Single-residue changes in an antibody Fv designed against a MarR family regulator

The target was a DNA-binding transcriptional regulator of the MarR family.

Target sequence: MTASLNNQQDSCQCPKVGPLPPHTDRHDGRTNVSTSLLYLVKRTELAVRARLEELLKPAGVTALQYTALTVLDRHDGISAAQLARDSFVTAQSMADMVRALESRGLIRREPNPANRRERLILLAAPGRRLLSEYAEPARRLEERMTAGLSAKETDAFREALNEAWRTLS

Starting Fv, numbered sequentially along each chain: VH: QVQLQQSGTELMRPGASVKISCKAFGYIFIDFDMNWMKQRPGQGLDWIGYINPYTDKTTNNRKFKGKATLTVDRSSSTAYMELSSLTSEDSAVYYCARNLKGSSALAYWGQGTLVTVSA VL: DIVLTQSPTYLAVSLGQRATISCRASESVYDGLDDDLHWYQQKPGQPPKLLIYRASNLASGIPARFSGSGSRTDFTLTINPVETDDVATYYCQQTMQKPYTFGSGTKLEIK

Computed backbone of the complex, before any changes:
Amino acid sequence: MTASLNNQQDSCQCPKVGPLPPHTDRHDGRTNVSTSLLYLVKRTELAVRARLEELLKPAGVTALQYTALTVLDRHDGISAAQLARDSFVTAQSMADMVRALESRGLIRREPNPANRRERLILLAAPGRRLLSEYAEPARRLEERMTAGLSAKETDAFREALNEAWRTLS
Amino acid sequence: QVQLQQSGTELMRPGASVKISCKAFGYIFIDFDMNWMKQRPGQGLDWIGYINPYTDKTTNNRKFKGKATLTVDRSSSTAYMELSSLTSEDSAVYYCARNLKGSSALAYWGQGTLVTVSA
Amino acid sequence: DIVLTQSPTYLAVSLGQRATISCRASESVYDGLDDDLHWYQQKPGQPPKLLIYRASNLASGIPARFSGSGSRTDFTLTINPVETDDVATYYCQQTMQKPYTFGSGTKLEIK
């Protein structure tokens, strides 16, 4: 998740986002308003973020910090630029995040032998312990989010979200 | 409170080997690298290398390739440095040191171990 | 290897005055976030003591009369005012690239 996405959308009406008016299905002067997909995505992201923040409160990390740690768990030893891309944050936000995570000992930075002008970011032992502690709670949160969906519907949901992201990137 | 306690003075003959210990107190041993430095009398400091006690990986200064071997014993929270094939050039005080949380700066130092090599 | 050149080698300063110690690196020690340049104080028979980390951050328990400044290749340790307890040798260290290296030291004395 990126903080800049929220900031760029802070002019939207909550709980509804209406940059595109819904199609009307009557022409006799009445309209049916369906909730736009843009609004639904925003509302869902906010709900997920809120639940994840609550879950992570004892660990003292934000949802974005936790996301960055999960990226490092899959891709140990990457640049800050790559971590920013994979965590969907700006380069400036990632620089601040790296400083915060490093000051907590959750990550470390190592010289990059292939490029002396950059550091590689690696998950440190405390960071691995944090991910291990929260792996099951995070899994249960995902299950809660999709509890009303069948396995097929969950797979379709995953694919639809991936396709939407790819098209807008 | 963080404390590093090194083994005592070593009086050695040329050609011998010596193993210096550094016992750590007051922190989770595997969370920090252990660094080693050499200082000859009246001279500056040379960084020998460090060991990551979580992964057992070492990074050594090439000046000490073949001279210094770094190991750890996690069960006793102790780091070791073995110096092999001793010569008079190895006569020095040796320090272990742990980095500051969130920095590679060396915040905590052992008291030093004097190694003297003489015929 | 990054060579750190300290100047002066010896420094004599009157009590209460300012001492300024320079450290110049043969190449930048900036890692994209911070300058990986640290300062230590060492008294005879003792291990070094961390004073300043990442160029300008005062280490815990170090008096505020110690300060660090500079960036990239040029760094300064300032002691103001100098007190008798400050008689020691001062070292800079870089941890940007391996091998980590130390400056050759500056010995501070009271006039």

All structures and binding effects described here were predicted by computation, and none was measured experimentally.

In the light-chain L33H variant, predicted recognition of the target was far poorer than in the starting design, which remained the baseline. The leucine, in CDR-L1, had rested against target A95, V98 and R109 and made a backbone hydrogen bond to target R99. The histidine could not be placed reliably. Its rigid, polar ring may have fitted this partly nonpolar patch badly, but the cause was uncertain.

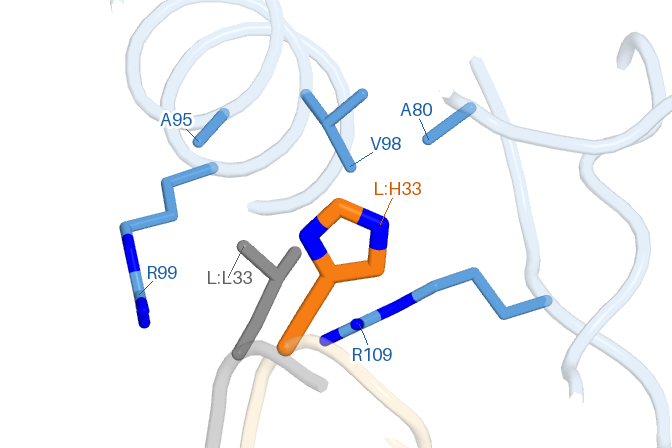
Light-chain L33H is shown with the old side chain in gray, the new one in orange, and target A80, A95, V98, R99 and R109 in blue. Throughout, dashed lines are the polar contacts of just the one model drawn; the text counts only contacts that most of the models share.

With light-chain T95D, modelled binding was better. This CDR-L3 position kept its backbone hydrogen bond to target R119, and the aspartate added a salt bridge to the same residue. Pairing a carboxylate with the positively charged loop arginine, which neutral threonine could not do, plausibly explained the gain. T95D became part of the baseline.

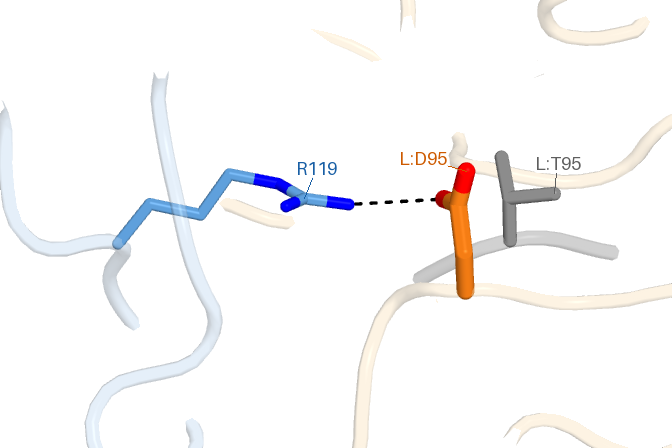
Light-chain T95D is shown with target R119.

The trial of light-chain D36N gave predicted parity with the baseline. The CDR-L1 aspartate had formed a salt bridge with target R119, whereas the similarly shaped but neutral asparagine lay against that arginine and hydrogen-bonded to it. Light-chain M96 also gained contact with target E118 and R119. These interactions may have offset the lost charge pair, and the change was not kept.

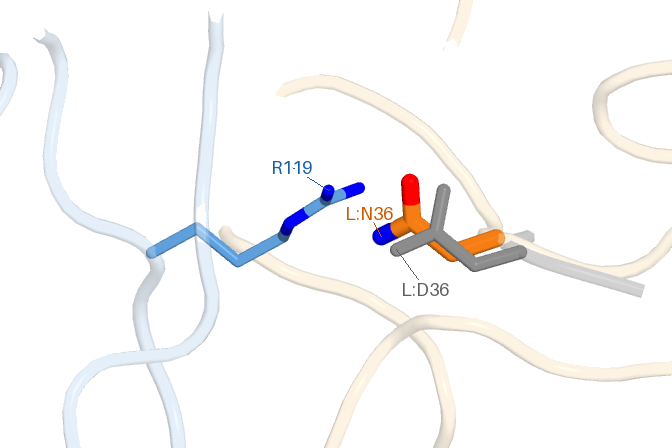
Light-chain D36N is shown with target R119.

In the heavy-chain D33E variant, computed recognition of the target was intact. Both acids at this CDR-H1 position formed a salt bridge with target R108 and sat near the negative charge of target E110. Lengthening the side chain thus preserved the attraction without removing the likely repulsion, and the baseline retained aspartate.

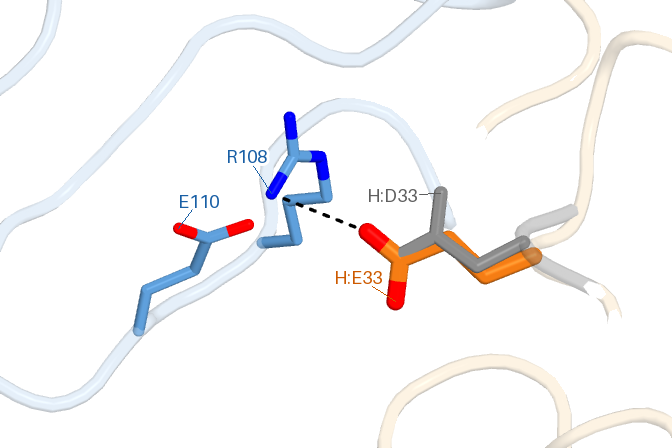
Heavy-chain D33E is shown with target R108 and E110.

With heavy-chain K101I, predicted binding was essentially unaffected. The CDR-H3 lysine had lain against target R104 and G105 at the end of a helix, while isoleucine only grazed the target from E102 to G105. The lysine had formed no salt bridge, which may explain why its charge was dispensable. The change was not carried forward.

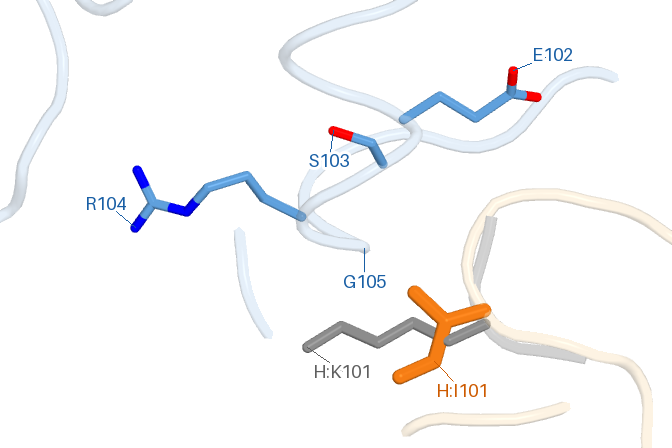
Heavy-chain K101I is shown with target E102, S103, R104 and G105.

For light-chain K98W, the result was a large predicted gain over the baseline. The CDR-L3 lysine had formed a salt bridge with target E110 and contacted target P111. Tryptophan gave up the bridge but spread across target E110, P111 and P113. Elsewhere, heavy-chain S104 gained a hydrogen bond to target R119, light-chain D36 and M96 settled against target R119 and E118 respectively, and heavy-chain D33 no longer sat close to target E110. Proline rings pair well with aromatic faces, so the broad indole probably suited this surface better than lysine, although the surrounding adjustments may also have contributed. K98W joined T95D in the baseline.

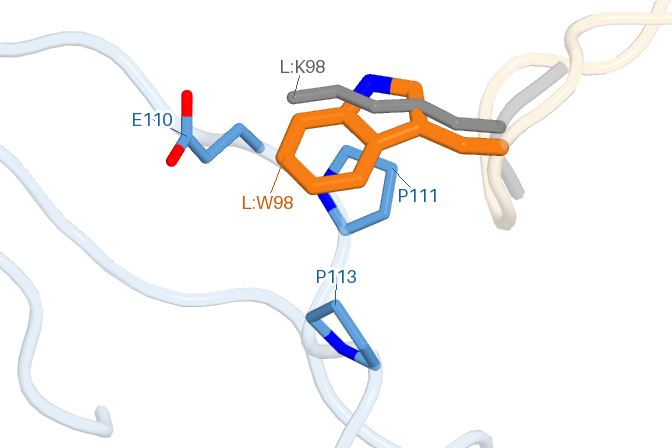
Light-chain K98W is shown with target E110, P111 and P113.

In the light-chain R54E variant, modelled recognition was about equal to that of the new baseline. The CDR-L2 arginine had formed a salt bridge with target E102 while lying near the positive charge of target R109. Glutamate made no consistent contact, and the bridge between light-chain D95 and target R119 also disappeared. Relief of repulsion may have balanced these losses, though the contacts did not fully explain the result. Arginine was retained.

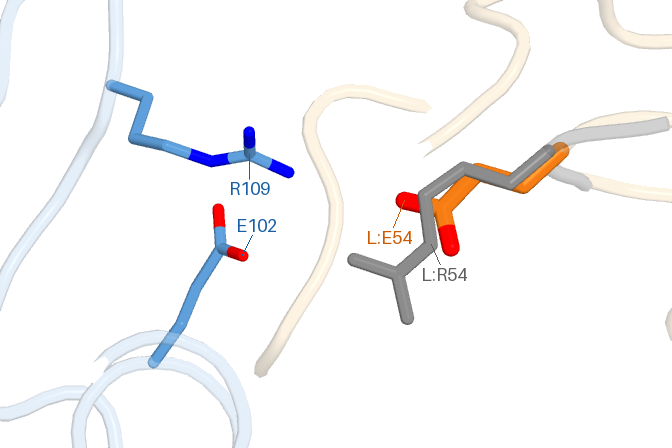
Light-chain R54E is shown with target E102 and R109.

With light-chain D36N, now made in the baseline containing K98W, predicted binding was again unaffected. Asparagine stayed against target R119 and replaced the salt bridge with a hydrogen bond, while light-chain D31 gained contact with target E118. In both backgrounds a neutral polar group appeared sufficient here, perhaps because other light-chain acids still paired with that arginine. The baseline stayed as it was.

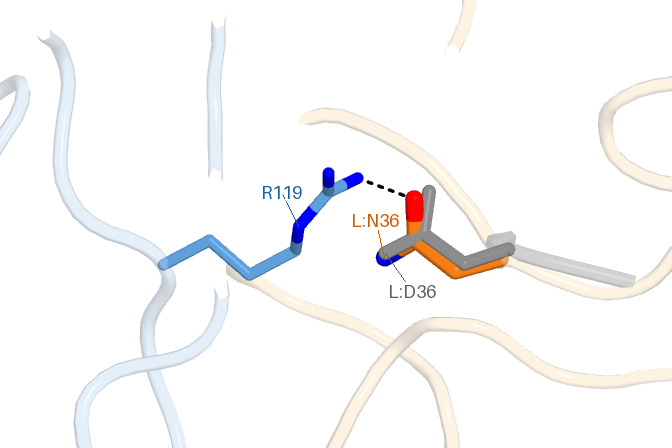
Light-chain D36N is shown beside target R119.

The trial of light-chain L33S ended level with the baseline in computed binding. Serine lost the leucine's contacts with target A95, V98 and R109 and only brushed target R99. The hydrogen bond from heavy-chain S104 to target R119 was lost too, as was the packing of light-chain D36 against target R119 and of light-chain M96 against target E118. The leucine's contacts therefore seemed dispensable in this background, suggesting that the earlier penalty came from accommodating histidine more than from removing leucine. Serine was not adopted.

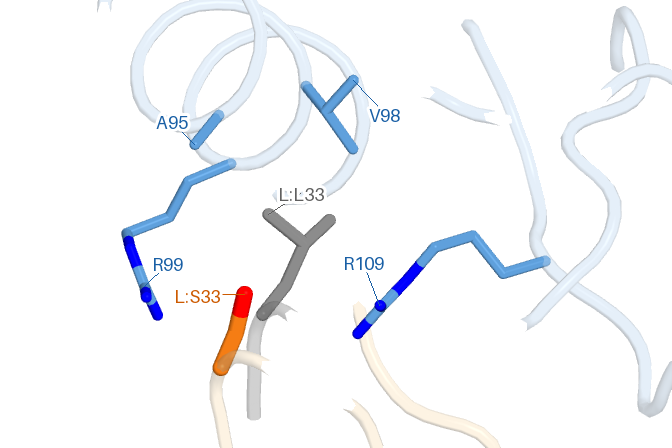
Light-chain L33S is shown with target A95, V98, R99 and R109.

In the light-chain D34E variant, recognition was predicted to be preserved. The CDR-L1 aspartate had formed salt bridges with target R99 and R109, close to the like charge of target E102. The longer glutamate kept only the bridge to R99 but was clear of E102, a possibly even exchange. Hydrogen bonds from heavy-chain Y50 to target E110 and from heavy-chain S104 to target R119 also disappeared, along with the packing of light-chain D36 against that arginine. The change was set aside.

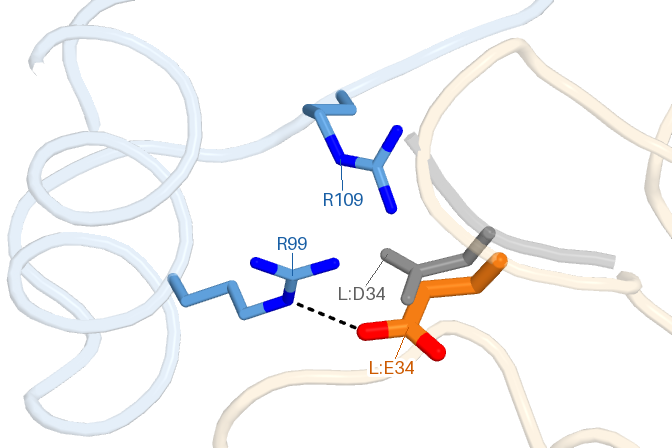
Light-chain D34E is shown with target R99 and R109.

With heavy-chain S103G, modelled binding was much the same. The CDR-H3 serine had made no persistent contact, and glycine only skimmed target E102. Light-chain R54 lost its salt bridge to that glutamate, again suggesting that this pair contributed little overall. Serine stayed in the baseline.

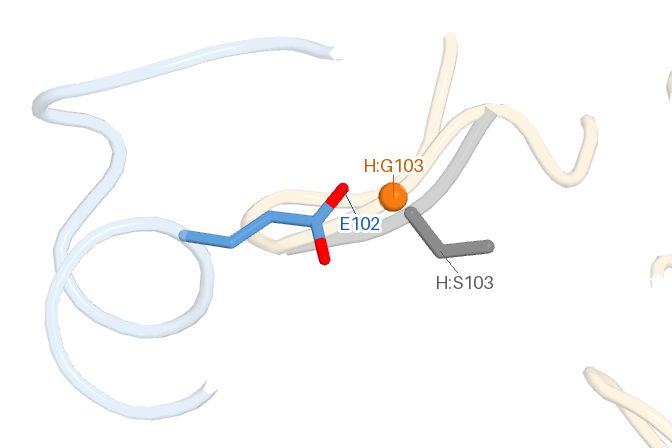
Heavy-chain S103G is shown with target E102.

For light-chain Y100I, the prediction was parity with the baseline. The CDR-L3 tyrosine had leaned on target P111, whereas the smaller isoleucine made no lasting contact. Light-chain W98 also covered that proline, which may have made the tyrosine's contribution redundant. The change was not kept.

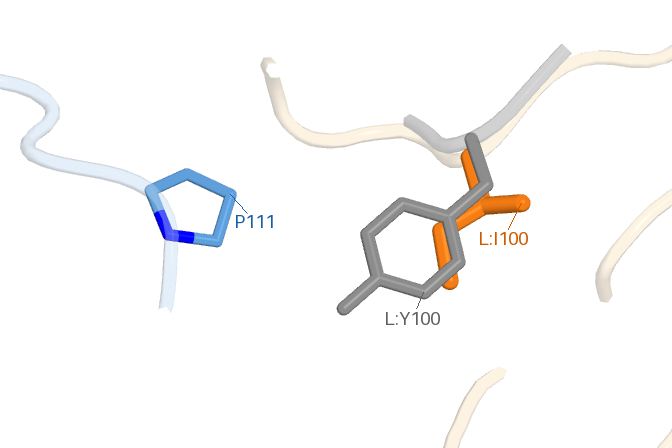
Light-chain Y100I is shown with target P111.

In the heavy-chain D31L variant, predicted recognition was far poorer than in the baseline. The CDR-H1 aspartate had contacted target P126 and formed a salt bridge with target R129 on the same helix. Leucine lay against target A125 and P126 but could not pair with the arginine. The disturbance also spread: heavy-chain Y50 and S104 lost their hydrogen bonds to target E110 and R119, and heavy-chain Y54 lost contact with target R128. Light-chain L33 gained contact with target A80, and light-chain R54 came near the like charge of target R119. The bridge to R129 may therefore have helped to position the whole Fv, and aspartate was retained.

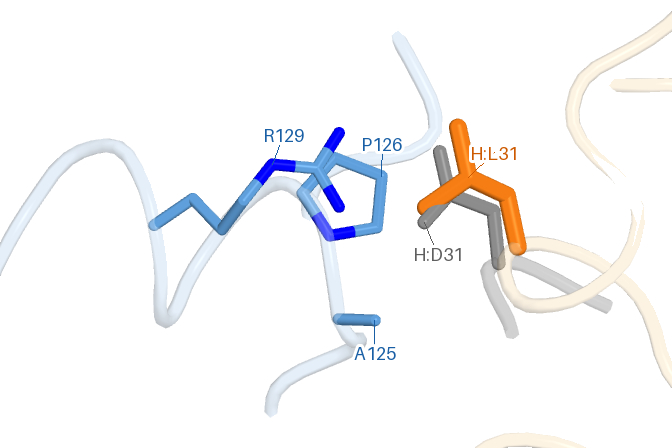
Heavy-chain D31L is shown with target A125, P126 and R129.

With light-chain Y30L, computed binding was essentially unchanged. Tyrosine and leucine at this CDR-L1 position each made only marginal contact with target R117, so the aromatic ring probably added little. The change was not carried forward.

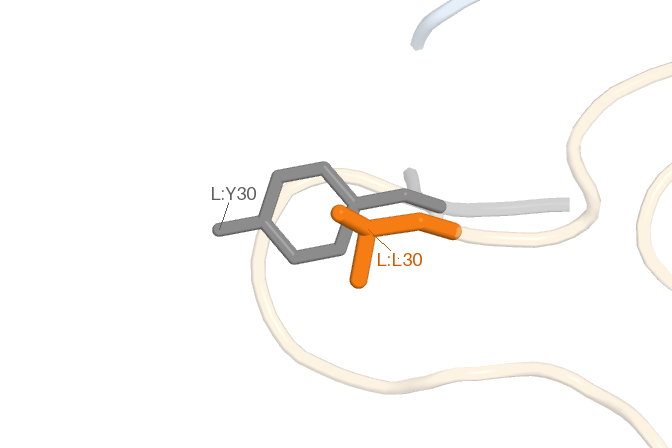
Light-chain Y30L is shown with no target residue close enough to be drawn.

The best design overall carried light-chain T95D/K98W. It was predicted to bind far better than the starting Fv, and its interface was modelled with confidence.

Final sequence: VH: QVQLQQSGTELMRPGASVKISCKAFGYIFIDFDMNWMKQRPGQGLDWIGYINPYTDKTTNNRKFKGKATLTVDRSSSTAYMELSSLTSEDSAVYYCARNLKGSSALAYWGQGTLVTVSA VL: DIVLTQSPTYLAVSLGQRATISCRASESVYDGLDDDLHWYQQKPGQPPKLLIYRASNLASGIPARFSGSGSRTDFTLTINPVETDDVATYYCQQDMQWPYTFGSGTKLEIK

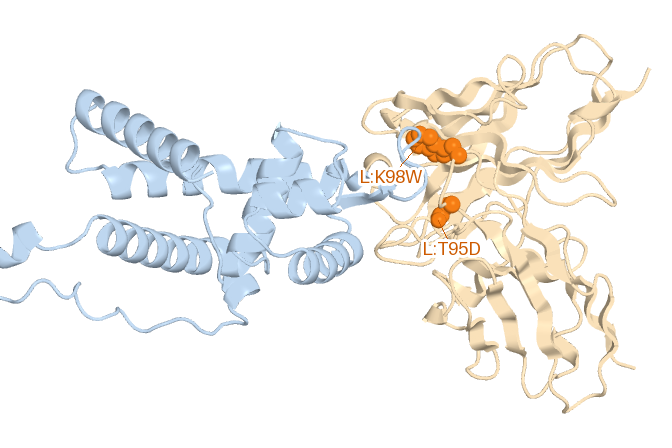
The final complex is shown with the target in pale blue, the Fv in pale orange, and the side chains changed by light-chain T95D/K98W as orange spheres.

Taken together, the predictions favored acidic side chains facing the target's arginines and a broad aromatic side chain over its prolines. The clearest preferences were for tryptophan at light-chain 98 against target E110, P111 and P113, aspartate at light-chain 95 beside target R119, and aspartate at heavy-chain 31 paired with target R129. Acids at heavy-chain 33 and light-chain 34 extended the charge pairing and could be either aspartate or glutamate, while light-chain 36 also accepted asparagine. Heavy-chain Y50 and Y54 and light-chain E27 and D31 made further contacts but were never varied. Light-chain 30, 54 and 100 and heavy-chain 101 and 103 tolerated the changes tried, without predicted benefit. The changes to avoid, according to the predictions, were replacing the heavy-chain 31 acid with nonpolar leucine and placing histidine at light-chain 33, where leucine or the small serine was accommodated.